# Fitting a nanobody to the sheet face of CyaY

A tryptophan lies on the β-sheet of CyaY, an iron-sulfur cluster assembly protein from Alphaproteobacteria, and the surface around it is the site for a 126-residue nanobody. Nothing here was measured experimentally: all structures and binding effects are computed predictions.

Target sequence: MDEATFDKLADATLKALMAEIEDGVADGIEDIDLQGSVLTIELEDGGTYVINKHAANKEIWLSSPKSGAAHYAFDPASGRWQPTRGGADLHAVLSAEFSAIAGAAVELAPVAPGSRG

Starting nanobody: EVQLVESGGGLVQPGGSLRLSCAASGFDFDYYFMSWVRQAPGKGLEWIGRILNEGYTQYNPSLKSLVTISRDNSKNTLYLQMNSLRAEDTATYYCAREPFGTPKDPGRIIGAIDYWGQGTTVTVSS

Predicted starting complex, target first:
């Protein structure tokens, strides 16, 4: 994947996450903002999620108040942002953590790739 | 072990500029947000600003026009550029590592910092 294709896919992923979290998470969030490709989600308890992109590595970077830091690369075969050091994919991690925050099931859909996937 | 070592402090004339450096070791520097904090003689801690793991910055609004924070992840180094220095900017300047999920509010950031450098002293005097 070239850097331009990565940028489009990562930006689409961040925009979709913002929209789904705004719409689907009823409780526990103080604020959500996407500025300069940095998605920031402030929790009512004071913890802060930061999800951003790193263009040179073609990665999405997560800083979670619950699970810590992780880096994700897009896997065209699965259509998912897979962790570079093992574990669950980006959307699985966020779905589980926001379900706990909201006290209700939250399911965040992966962004469909621009090509097949 | 985690180490943060500031350098570049010293005596500078009013209106002058100074660039501080912080050498980081013992952790994955590019995973962490970093802060600069200062303490003037006889005063409390003042948060200057932070820089996210990939380089996005946030500043104390009262200092925003005077400072620029940058990082070089390939060198594990954090920087603070200060311009148009005044006597009021005389302080010890600290490099600080934020734990994951640190709150956005400046007062809560300082309380959450898990590692501090030793500080470097800047004196602004004619």
């Amino acid at each position: 994947m070239d850097e331009a294709t990565f940028d489009k896919l990562a930006d689409a992923t961040l925009k979709a996450l913002m929209a789904e979290i705004e719409d689907g998470v009823a409780d526990g969030i103080e604020d959500i903002d996407l500025q300069g490709s940095v998605l920031t989600i402030e929790l009512e308890d004071g913890g802060t999620y930061v999800i951003n992109k790193h263009a040179a590595n073609k990665e999405i970077w997560l800083s979670s108040p619950k699970s810590g830091a992780a880096h994700y690369a897009f896997d065209p075969a699965s259509g998912r942002w897979q962790p570079t050091r093992g574990g669950a994919d980006l959307h699985a991690v966020l779905s589980a953590e926001f379900s706990a925050i909201a006290g209700a099931a939250v399911e965040l859909a992966p962004v469909a790739p621009g090509s097949r996937g | 072990e985690v180490q943060l070592v500031e350098s570049g402090g010293g005596l500078v004339q009013p209106g002058g500029s100074l660039r501080l450096s912080c050498a980081a070791s013992g952790f994955d520097f590019d995973y962490y947000f970093m802060s600069w904090v200062r303490q003037a003689p006889g005063k409390g801690l003042e948060w200057i600003g932070r820089i996210l793991n990939e380089g996005y910055t946030q500043y104390n609004p009262s200092l925003k026009s005077l400072v620029t924070i940058s990082r070089d992840n390939s060198k594990n180094t954090l920087y603070l550029q200060m311009n148009s220095l005044r006597a009021e900017d005389t302080a010890t300047y600290y490099c600080a590592r934020e734990p994951f999920g640190t709150p956005k509010d400046p007062g809560r950031i300082i309380g959450a910092i898990d590692y501090w450098g030793q500080g470097t002293t800047v004196t602004v005097s004619s």

Numbering runs sequentially along each chain and follows no antibody scheme. Each mutant is built from and compared with the template, meaning the best design so far.

## CDR2 and the target's tryptophan

The first mutant combines N53Y, E54L and T102Q. In the binder's CDR2, N53 and E54 both hydrogen-bond to target N52 and rest against target W61, with E54 also meeting target H54. In CDR3, T102 grazes target T48.

As long as these replacements are included together, the binder is predicted to underperform the template by a wide margin. It has no reliable placement on the target. Losing the polar partners of target N52 is a plausible cause, though no single replacement can be blamed.

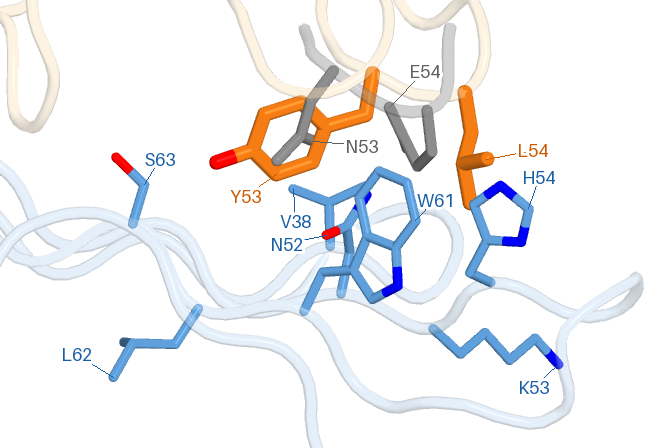
E54L and N53Y near target N52, H54 and W61, with old side chains in gray, new ones in orange and target residues in blue. The close-ups each come from a single predicted structure, whose polar contacts are dashed; the text counts only contacts that most of the models share.

## The aromatic side chains and their neighbors

F100M replaces a CDR3 ring that lies against target G68 and A69. Summary for F100M: a large predicted setback, with no dependable model of the complex. Glycine and alanine leave the target backbone accessible, and a flat ring may cover such a surface better than flexible methionine.

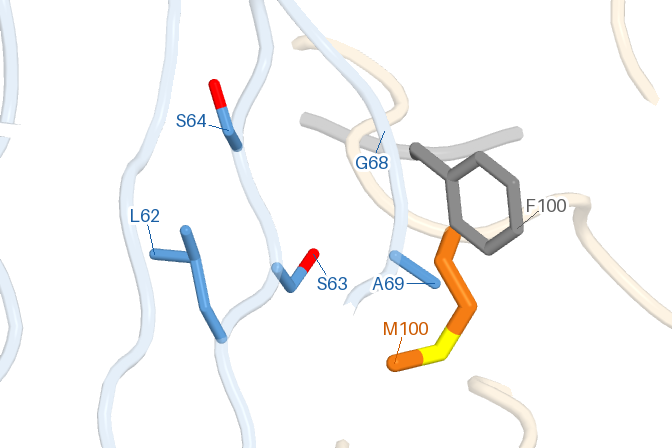
F100M beside target S63, S64, G68 and A69.

The next mutant carries Y31T, F100S and R108N. In CDR1, Y31 contacts target A69, H71 and R85 and hydrogen-bonds to that arginine. In CDR3, F100 covers target G68 and A69, while R108 brushes target G46.

The way I see the prediction, this set is a heavy loss for binding. No convincing bound arrangement emerges. Exchanging two rings for small hydroxyl side chains probably removes too much contact surface, although the effects cannot be separated.

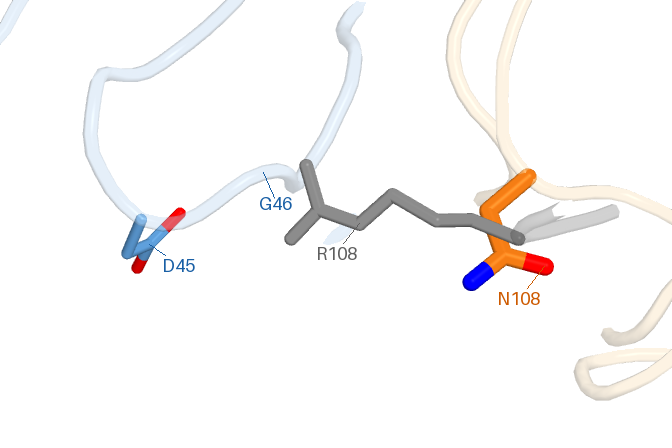
R108N near target D45 and G46, with the mutant overlaid on the template's pose.

F33N alters a CDR1 ring that sits against target V50 and S63. When you put F33N into the binder, predicted affinity falls sharply, and the binding position becomes uncertain. Short, polar asparagine is likely a poor partner for the hydrophobic valine.

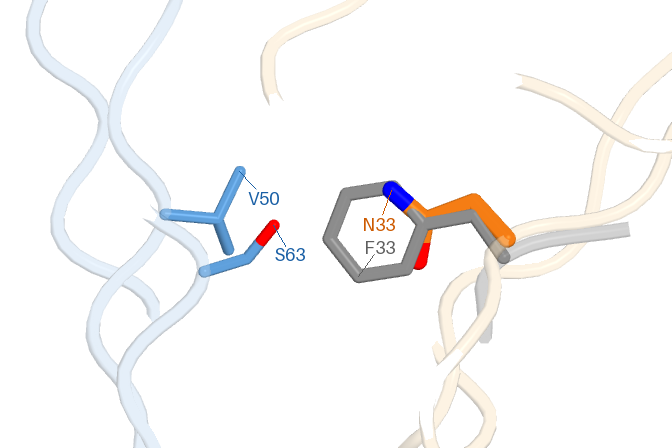
F33N facing target V50 and S63.

D28G, D30K and Y56D come together. In CDR1, D28 forms a salt bridge with target R85, and D30 skims target W61 and H71. In CDR2, Y56 leans on target V38.

With this trio included, the binder is expected to fall far short of the template. It cannot be placed with confidence. The deleted salt bridge and a new carboxylate beside a valine could each contribute.

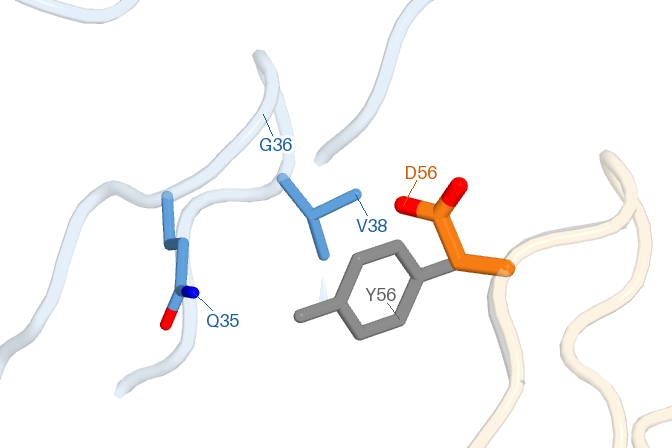
Y56D near target Q35, G36 and V38, superimposed on the template's pose.

## Across the target's strands

T102S removes a methyl group from the CDR3 residue that grazes target T48. Summary for T102S: a predicted improvement, so this mutant becomes the template. Serine keeps the same faint touch, and the contacts do not explain the gain.

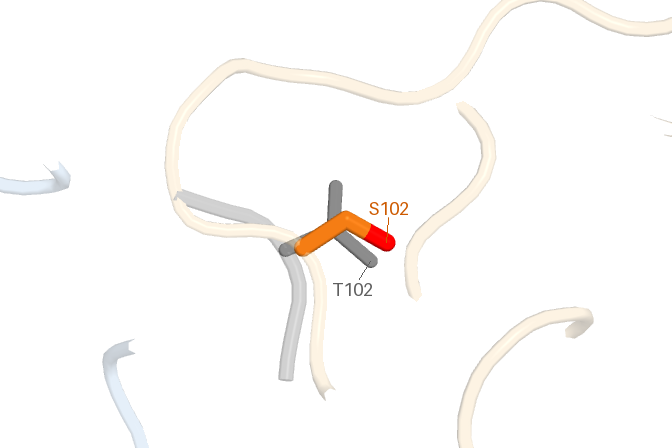
T102S, with no target residue close enough to be drawn.

The next mutant adds D30H, L52Y and R108T. Binder L52, in CDR2, makes a hydrophobic contact with target V38. Binder D30 lightly touches target W61 and H71, as binder R108 does target G46.

As I read it, the combination is a major loss for predicted binding, and no trustworthy pose results. Tyrosine may be too bulky for the leucine's place, but the two peripheral replacements could matter too.

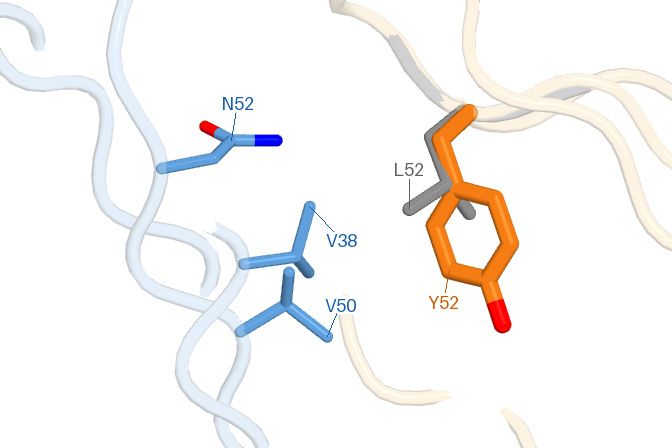
L52Y near target V38, V50 and N52, laid onto the template's pose.

F33L and F100H change both the binder ring against target V50 and S63 and the one over target G68 and A69. When you put this pair into the binder, computed affinity rises, and both replacements join T102S in the template.

H100 keeps the phenylalanine's contacts, consistent with a flat ring suiting that spot, whereas L33 only just reaches target S63. CDR2 also adjusts: L52 now meets target W61, N53 meets target H54, and Y56 extends to target V50. Binder E54 loses its hydrogen bond to target N52 and its packing against target N52 and W61. Neither replacement can take the credit from this comparison alone.

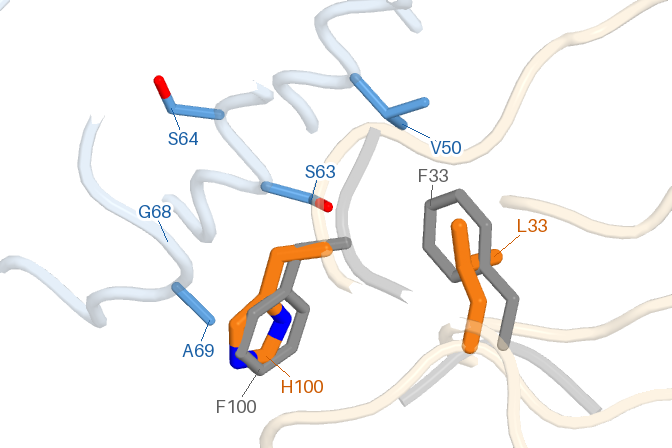
F100H and F33L with target V50, S63, G68 and A69.

## CDR3, the acidic edge and the neighboring valines

G101V and K104Q both fall in CDR3. In the current template, the backbone of G101 hydrogen-bonds to target S63 and to the backbone of target T48. K104 hydrogen-bonds to target T40, lies along target E42 and makes a backbone hydrogen bond with target T48.

As long as both are present, the binder is predicted to trail the template badly. Its placement is unresolved. A branched valine may obstruct the close backbone approach that glycine allows, and glutamine gives up a positive charge beside an acidic residue.

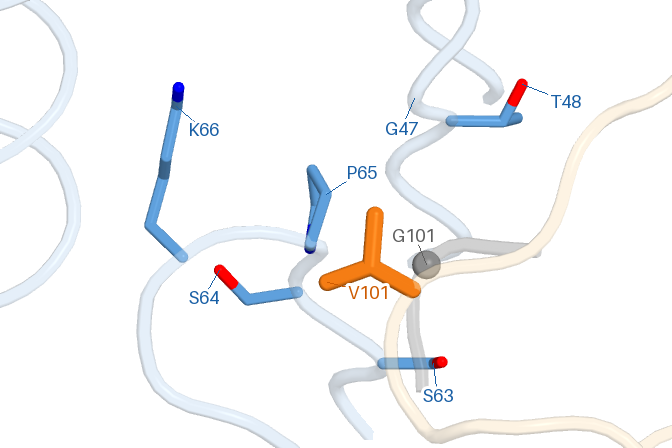
G101V near target G47, T48 and S63, overlaid on the template's pose.

Y56N and K104R replace the binder tyrosine on target V38 and V50 and the lysine beside target T40, E42 and T48. Summary for this pair: a predicted setback.

R104 forms salt bridges with target D31 and D33 and rests on target T40, while N56 keeps target V38 but loses V50. Binder L52 shifts from target W61 to V38, binder N53 leaves target H54, and binder E54 regains target N52 and W61. The new charge pairs apparently fail to repay the loss of the ring in this template.

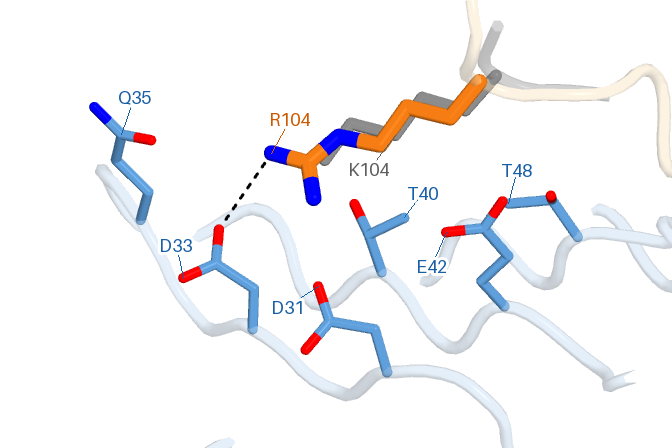
K104R among target D31, D33, T40 and E42.

Y31Q and Y56V replace two binder tyrosines. Y31 spans target A69, A70, H71 and R85, hydrogen-bonding to the last, and Y56 covers target V38 and V50.

The way I see it, this is a severe loss for modelled binding. The mutant finds no well-defined position. Neither new side chain offers a broad aromatic face, which may be the reason, though their shares are unknown.

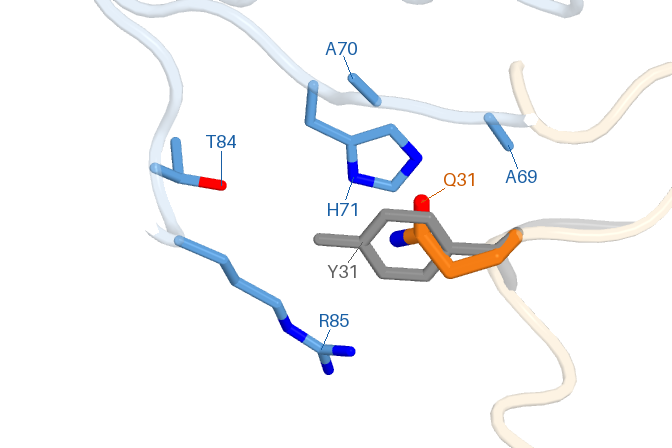
Y31Q near target A69, A70, H71 and R85, superimposed on the template's pose.

Y56N now appears alone, again replacing the ring over target V38 and V50. When you put just Y56N into the binder, predicted affinity drops steeply.

N56 retains only target V38. Binder E54 recovers its hydrogen bond to target N52 and its contact with W61, but binder L52 and N53 leave target W61 and H54, respectively, and binder K104 loses its hydrogen bond to target T40. The loss is milder when K104R accompanies Y56N, which suggests that arginine partly compensates for the reduced packing.

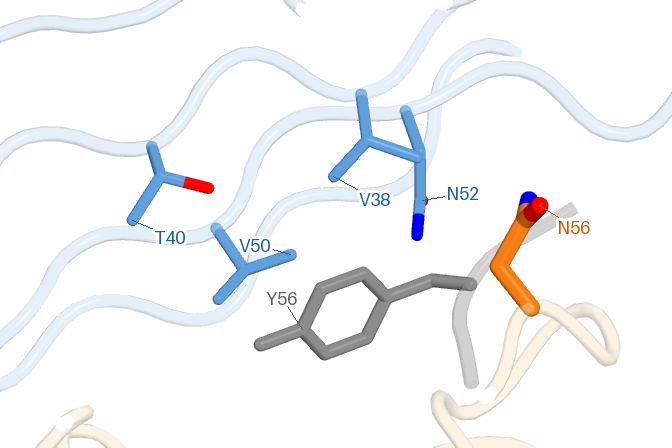
Y56N beside target V38, T40, V50 and N52.

## CDR3 along the rim

P103T replaces a CDR3 proline in glancing contact with target G46 and T48. As long as P103T is included, the binder is expected to do far worse than the template.

Threonine makes the same light contacts, and binder K104 even gains a salt bridge with target E42, so the contacts do not account for the loss. Proline's restricted backbone may help hold the loop in shape.

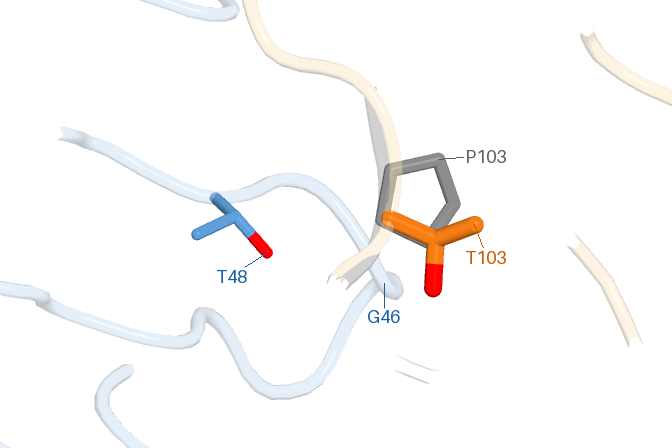
P103T next to target G46 and T48.

H100P and R108K change the binder histidine over target G68 and A69 and the arginine that brushes target D45 and G46. Summary for these replacements: a large computed setback.

P100 touches target G68 but loses A69, and K108 has no lasting contact. Binder L52 also leaves target W61, and binder K104 loses its hydrogen bond to target T40. Proline probably covers this patch poorly and may distort the loop, although the lysine could share responsibility.

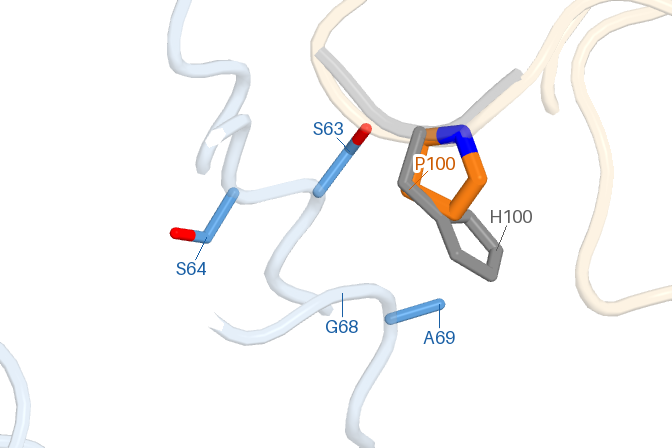
H100P beside target S63, S64, G68 and A69.

R108Y changes only that CDR3 arginine at the fringe of target D45 and G46. To my eye, the prediction makes R108Y a loss for binding. Tyrosine holds no steady contact with the target. A positive charge near the aspartate may help, with arginine's length letting it reach where lysine and tyrosine do not.

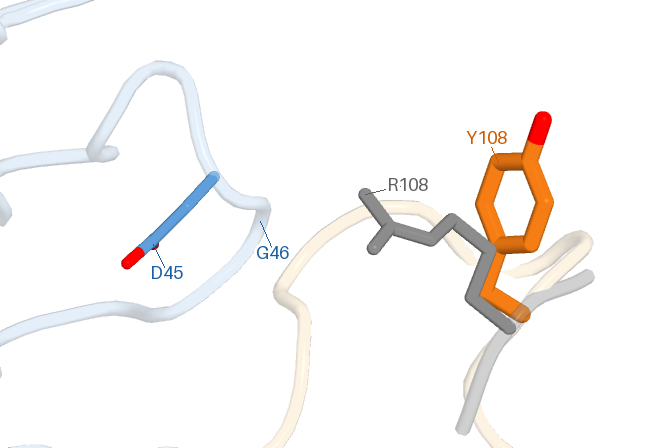
R108Y near target D45 and G46.

## The valines and the acidic edge together

L33F, Y56N and K104R span all three binder loops. In the template, L33 just reaches target S63, Y56 covers target V38 and V50, and K104 engages target T40, E42 and T48. When you put all three into the binder, predicted affinity rises, and this mutant becomes the template.

The restored F33 lies against target V50 and S63, and N56 touches target V38. R104 forms a salt bridge with target D33 and runs along target T40 and E42. Binder E54 again hydrogen-bonds to target N52, binder L52 moves from target W61 to V38, and binder N53 leaves target H54.

Only L33F separates this mutant from the unfavorable Y56N and K104R pair, so phenylalanine makes the difference in this background. It plausibly covers target V50 once the tyrosine is gone. A replacement's value can thus depend on which other residues reach the same patch.

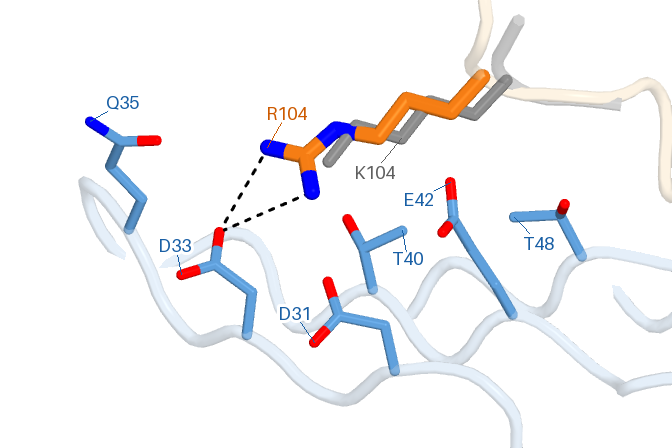
K104R in the triple mutant, with target D31, D33, T40 and E42.

## What CyaY wants from a binder

That mutant is the best design overall, differing from the start by Y56N, F100H, T102S and K104R. It is predicted to bind far better than the starting nanobody, with moderate confidence in the modelled interface.

Final nanobody: EVQLVESGGGLVQPGGSLRLSCAASGFDFDYYFMSWVRQAPGKGLEWIGRILNEGNTQYNPSLKSLVTISRDNSKNTLYLQMNSLRAEDTATYYCAREPHGSPRDPGRIIGAIDYWGQGTTVTVSS

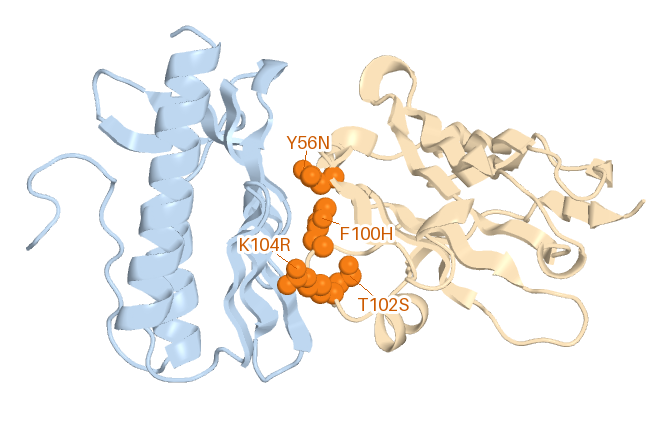
The whole final complex, with the target in pale blue, the binder in pale orange and side chains that differ from the start as orange spheres.

The predictions favor flat rings at three binder positions: tyrosine at 31 against target A69 to H71 and R85, phenylalanine at 33 over target V50 and S63, and histidine at 100 over target G68 and A69. Histidine's advantage over phenylalanine is never tested alone. Binder L52 and N56 attend to target V38, but asparagine at 56 is favored only in company with F33 and R104.

Around this core, the favored design matches polar partners. Binder D28 pairs with target R85, binder R104 faces the acidic edge at target D33 and E42, and binder N53 and E54 hydrogen-bond to target N52 beside W61. In CDR3, the predictions favor glycine at 101 for its backbone bond to target T48, serine at 102, proline at 103 and arginine at 108.

They argue against non-aromatic residues at 100, against leaving target V50 uncovered and, less directly, against shrinking binder Y31 or removing the polar pair in CDR2. They also warn against treating a lightly touching residue as free to change, since single replacements at binder positions 103 and 108 both lower predicted binding.